Substitutions in a nanobody against a Cucurbita RNA polymerase subunit

The target, DNA-directed RNA polymerases II and V subunit 8A-like from Cucurbita: MVELLFDDIFKIERLNPDGKKFDKVTRIEAKSEKFDMFMHLDINTEIYNLKEGEKFSMALAPTLNLDGTPDTGYFLQGNRKSLADRYEYVMHGKLFRISESSGHGGKAEIDASFGGLLMMLKGDPSHCSKFELDQRLFLLIRKV

The starting nanobody: EVQLVESGGGLVQAGGSLRLSCVASGITVGYFIFAWYRQPPGNERDWVATILKRRTAYADSVKGRFTVSRDNAKNTLYLQMNSLEPEDTATYYCWDLTHEIWGQGTLVTVSS

Modelled complex:
Amino acid sequence: MVELLFDDIFKIERLNPDGKKFDKVTRIEAKSEKFDMFMHLDINTEIYNLKEGEKFSMALAPTLNLDGTPDTGYFLQGNRKSLADRYEYVMHGKLFRISESSGHGGKAEIDASFGGLLMMLKGDPSHCSKFELDQRLFLLIRKV
Amino acid sequence: EVQLVESGGGLVQAGGSLRLSCVASGITVGYFIFAWYRQPPGNERDWVATILKRRTAYADSVKGRFTVSRDNAKNTLYLQMNSLEPEDTATYYCWDLTHEIWGQGTLVTVSS
């Protein structure tokens, strides 16, 4: 089984108001249940409808291969089982910033871009130790 | 490397039908968000349809006439266009949202 970079259940606390019917992106503000992480996440809400108060499971993974082998970028064999089969919404992107604040109660902040859709994940550094700058990753969501 | 190649465009009379194809390499079409856009001559690209797994969404101007689908075995997206109107004349593009990759486009001309 692939080792996930992160896995938690988030509760949506706020949504930006939807724009015109051609504005397909909404920023979600959410808190996670297990690790008490704070997150901002841009998603395509025209195709994947989320509402305030809903909960979703989110995983971050370095590969979609269930055996944990590296993703080679070739997806020509469509009958192979994939981590993506277990989720409803999948994005592929790049982690572009890791930062930490010093002092008491220091927090780590992880920023990633999925084709211009941004994720900011913030919380206790102990839950962010698996992330590496510039790594490619998949963001996977399903409702719970 | 992700690449998208559109095909199937051409000249068709109003009321006719056409199916566009977008063949992907380097990414599996069944898992990620893909969209069709179109660019009428001298205008900006307009959103047409989006697909994510079993979910689809359409612009109002094409609802009921256009259907987006995929064939995972061929790693190909389709846009079935029925009841075509001259206003549907445009270059049609396949778009991979998460990699920000466009195809080269395929021209559709609808004559009266």

The site spans target strand residues, including Y89, V90, M91 and H92, a helical stretch at A84 and D85, and loops bearing I47, F75 and G115. The nanobody's CDR1 lies by target F75, A84 and V90, CDR2 by I47 and Y89, and CDR3 by H92 and G115. Numbering runs sequentially along each chain, not by an antibody scheme.

All complexes here are computer models, and all outcomes are predicted rather than measured. Each mutant is built on, and compared with, the best design so far, called the template.

Following L52K, how does the nanobody compare with the template? It is predicted to bind far worse. Binder L52 rests against target I47 and Y89, where a charged lysine is probably costly to bury. The mutant cannot be placed reliably, so its contacts are unknown.

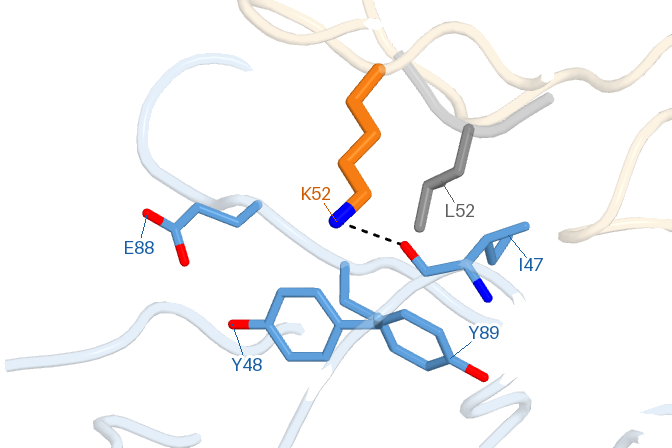
L52K beside target I47 and Y89, with the old side chain gray, the new one orange and target residues blue. Dashes in these pictures mark polar contacts in a single prediction; the description keeps to bonds found in a majority of the models.

Is K53R good or bad news for binding? Bad news: predicted binding suffers. Binder K53 hydrogen-bonds to the backbone of target A84 and Y87. Arginine keeps the charge, but its broader tip may fit those groups poorly; no dependable model confirms this.

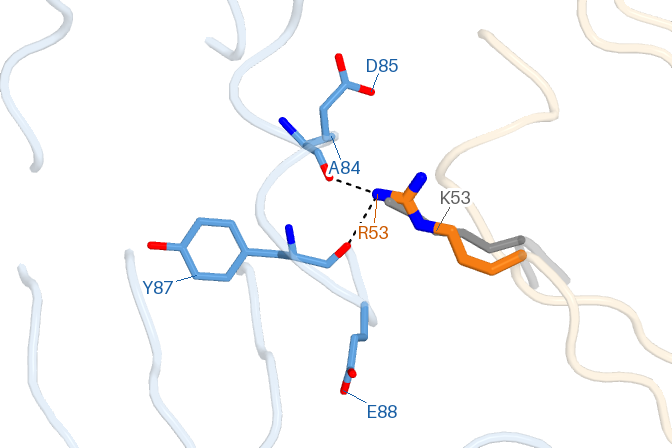
K53R near target A84 and Y87.

Is K53R+R55G worth making for tighter binding? No, it is expected to bind much more weakly. Its pose is uncertain, but glycine removes the side chain that lay on target I47 and Y48. That may explain the larger drop than with K53R alone.

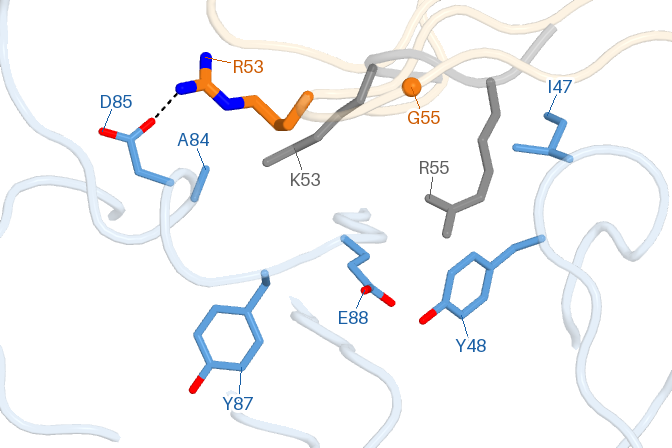
K53R+R55G with target I47, Y48, A84 and Y87.

Is T28V+I33K a weaker or stronger partner for the target? Far weaker, by prediction, with no trustworthy pose. Valine lacks the hydroxyl with which binder T28 can bond to the target F75 backbone, while lysine brings charge where binder I33 meets target Y89. Either could be responsible.

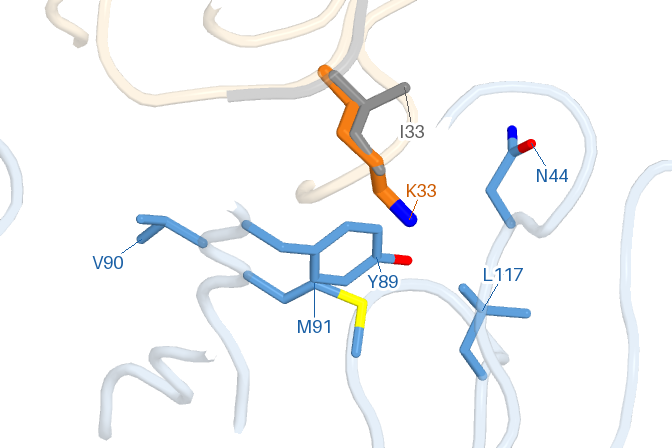
I33K, laid onto the template's pose, near target Y89 and M91.

How does binding compare after Y31S? It is computed to be much worse. The binder's Y31 ring lies against target S82 and A84, and serine is probably too short to replace it, though the mutant's placement is unresolved.

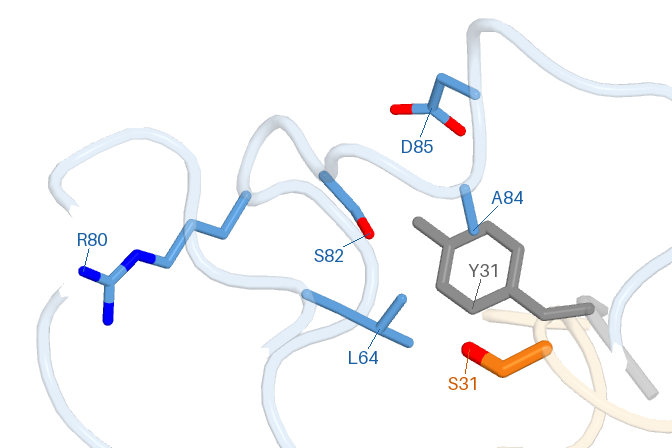
Y31S, laid onto the template's pose, near target S82 and A84.

What news does T98I bring for binding? Bad news: predicted binding falls. Binder T98 touches target M91 and H92 and shares a backbone hydrogen bond with target G115. A larger, nonpolar side chain may crowd this spot, but no reliable pose shows it.

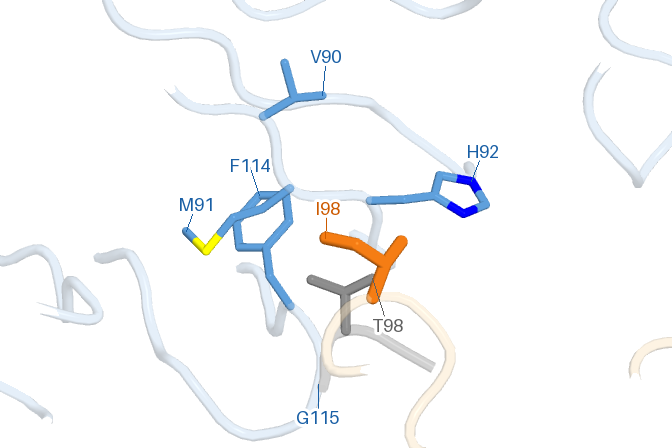
T98I beside target M91, H92 and G115.

Is T98S worth synthesizing for a tighter binder? Yes, it is predicted to bind far better, and it becomes the template. Serine keeps the bond to target G115 and adds one to the target H92 backbone. It gives up contact with target M91, and binder T28 loses its bond to target F75. Shedding the methyl plausibly lets the hydroxyl turn toward a partner.

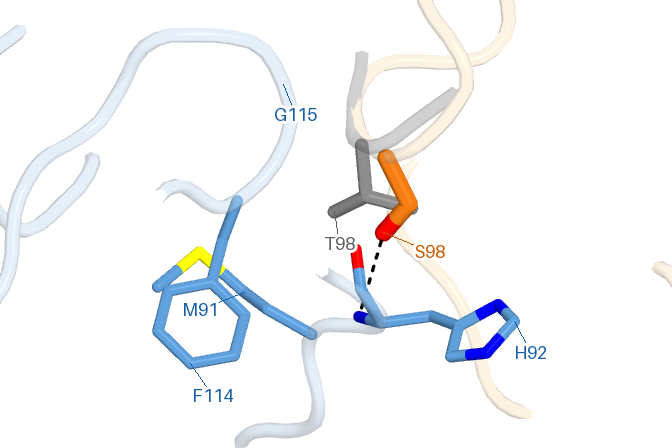
T98S beside target M91, H92 and G115.

Does A57G make a weaker or stronger partner? Weaker, the prediction says. Binder A57 only grazes target E46 and I47, and glycine grazes E46 alone. Such slight contacts explain little; extra backbone flexibility may contribute.

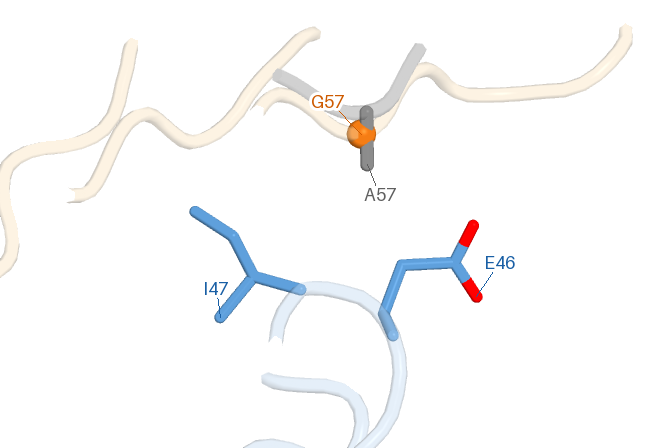
A57G near target E46 and I47.

Following L97Q+E100Q, how does the nanobody compare? It is predicted to bind better, and both substitutions join T98S in the template. Binder Q97 keeps leucine's contact with target L117 and adds a hydrogen bond to the target F114 backbone. Binder Q100 stays against target G115 but loses glutamate's bond to the target G116 backbone. The new bond may help, as may removing a charge, but neither substitution is tested alone.

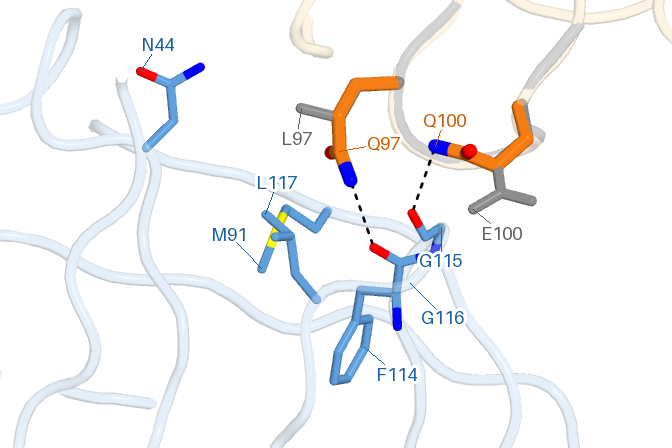
L97Q+E100Q with target F114, G115, G116 and L117.

Is I27E good news or bad? Bad: computed binding drops. Binder I27 skims target G73, and glutamate skims G73 and H92 without forming a bond. Elsewhere, binder K53 gains contact with target E88, and binder A57 loses it with target E46. These small shifts offer no clear explanation.

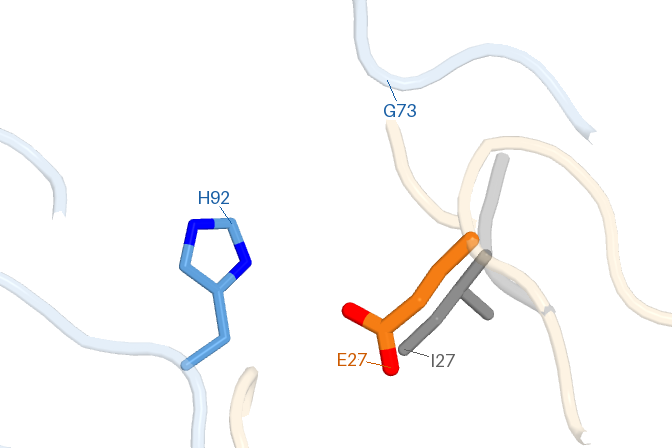
I27E near target G73 and H92.

Would K53F+R55H be worth making? No, it is expected to bind worse. Binder F53 lies against target Y87, E88 and V90 but cannot supply lysine's hydrogen bonds. Binder H55 keeps target I47 and loses Y48. The added nonpolar contact seems not to repay these losses.

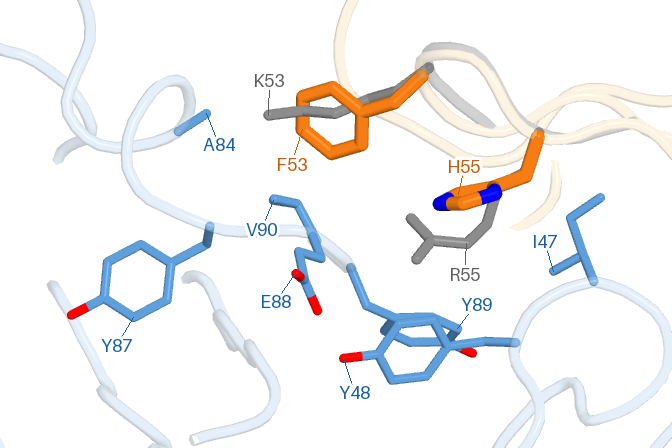
K53F+R55H with target I47, Y48, Y87, E88 and V90.

Is L52V a weaker or stronger partner? Much weaker, as modeled. Valine still touches target I47 and Y89, and the changes elsewhere are mixed, including lost packing between binder Y31 and target D85. The contacts do not explain so large a drop; the shorter, beta-branched side chain may fill the space less well.

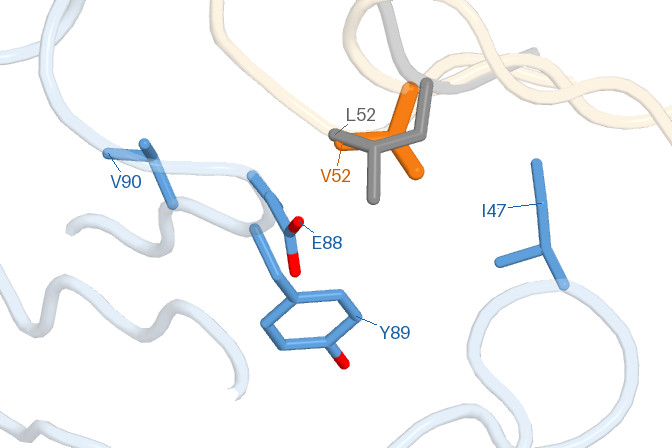
L52V beside target I47 and Y89.

How does Y31G compare with the template? Its predicted binding is far worse. In this template, binder Y31 lies on target S82, A84 and D85 and hydrogen-bonds to D85. Glycine loses all of that and merely brushes target V90, suggesting, as serine did, that the ring matters.

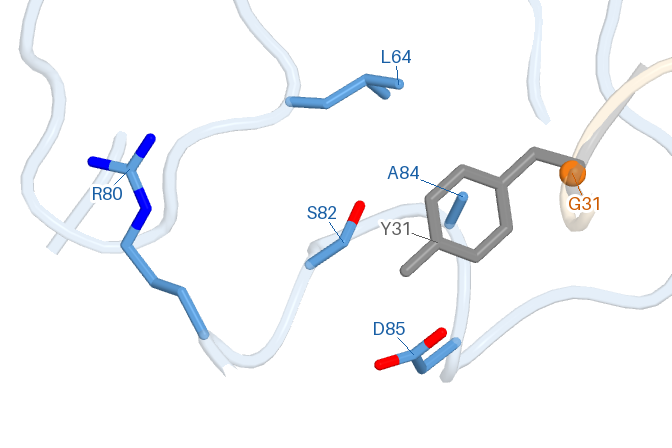
Y31G near target S82, A84 and D85.

Is G26L good or bad news for binding? Neutral news: predicted binding is about the same, and the template stays. Binder G26 hardly reaches target G73, whereas leucine settles against target Y74. Binder Y31 meanwhile loses its hold on target D85, so gain and loss may cancel.

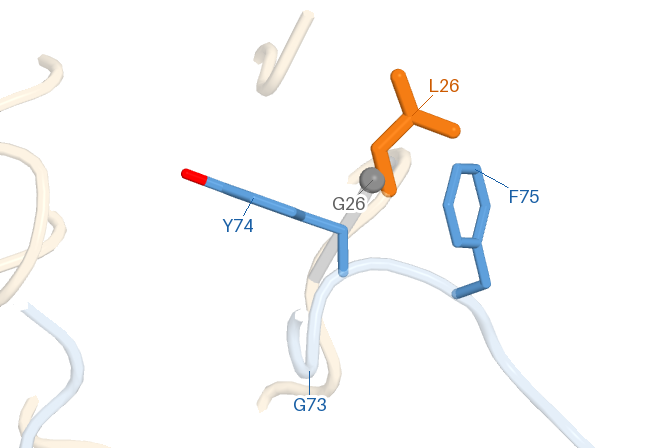
G26L near target G73, Y74 and F75.

Is L52A+H99F worth synthesizing? No, it is predicted to bind far worse. Binder A52 keeps target I47 but no longer reaches Y89. Binder F99 touches target F75 and H92 but loses histidine's hydrogen bond to H92, and binder S98 loses its own. A new salt bridge from binder R54 to target E88 apparently cannot compensate. Given L52V, shortening position 52 is a likely contributor.

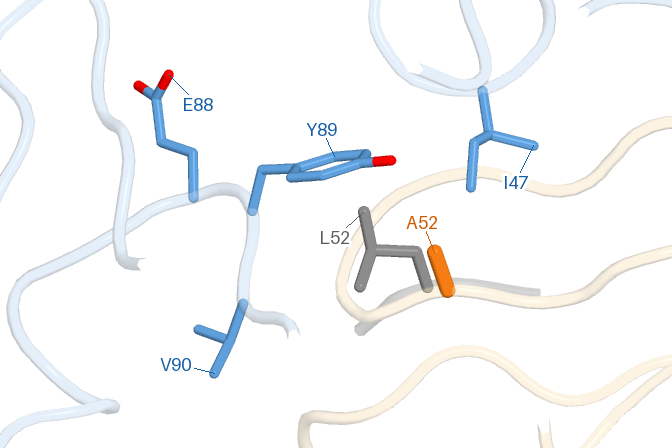
L52A beside target I47 and Y89.

Does Y31R+S98N give a weaker or stronger partner? Far weaker, by prediction. Binder R31 forms a salt bridge with target D85 and bonds to the backbone of target L76 and R80, while binder N98 bonds to that of target V90 and H92. However, N98 loses the backbone link to target G115, binder Q97 leaves target F114 and L117, and binder F32 leaves target M91. The new bonds may come at the expense of how CDR3 sits.

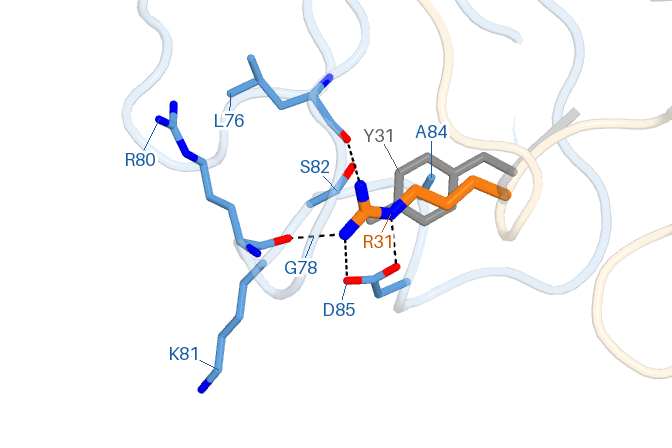
Y31R with target L76, R80 and D85.

Following T28W+S98T, how does the nanobody compare? It is computed to bind far worse. Binder W28 touches target F75, as threonine did. Binder T98 lacks serine's bonds to target H92 and G115, and binder H99 loses target H92 altogether. This fits the earlier preference for serine, though tryptophan may share the blame.

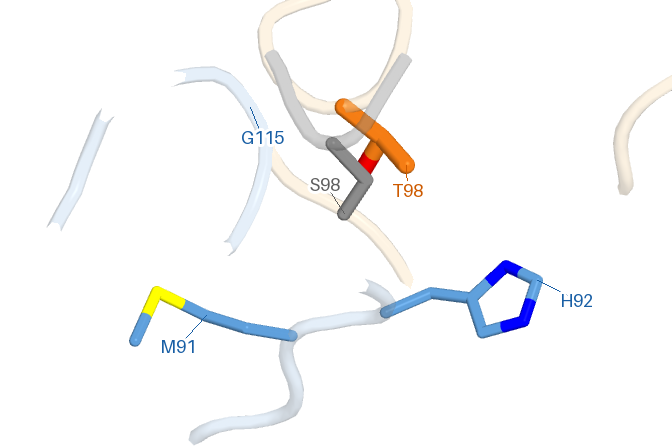
S98T beside target M91, H92 and G115.

The best design overall carries L97Q+T98S+E100Q and is predicted to bind far better than the start, with a confidently modeled interface.

Its sequence: EVQLVESGGGLVQAGGSLRLSCVASGITVGYFIFAWYRQPPGNERDWVATILKRRTAYADSVKGRFTVSRDNAKNTLYLQMNSLEPEDTATYYCWDQSHQIWGQGTLVTVSS

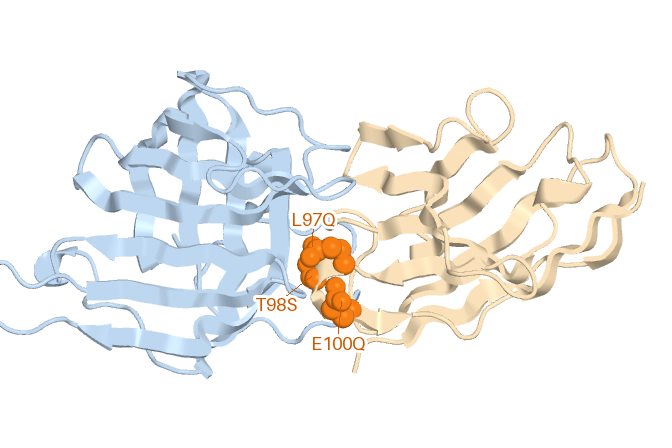
The final complex, with the target pale blue, the nanobody pale orange and the L97Q+T98S+E100Q side chains as orange spheres.

What does this target want from a binder? In CDR3, the predictions favor polar side chains that reach the target's backbone, above all a small serine at 98 beside target H92 and G115. Glutamines at binder 97 and 100 are favored as a pair, with H99 retained against target H92. Elsewhere they favor tyrosine at binder 31 over target S82, A84 and D85, leucine at 52 against target I47 and Y89, and lysine at 53 for the backbone of target A84 and Y87. Binder F32, I33 and R55 add packing, though none is changed alone.

The predictions argue against shrinking or charging binder positions 31 and 52, enlarging 98, replacing K53, or placing glutamate at 27 or glycine at 57. They also suggest that new contacts are a poor bargain when they displace the ones at 31, 52, 53 and 98.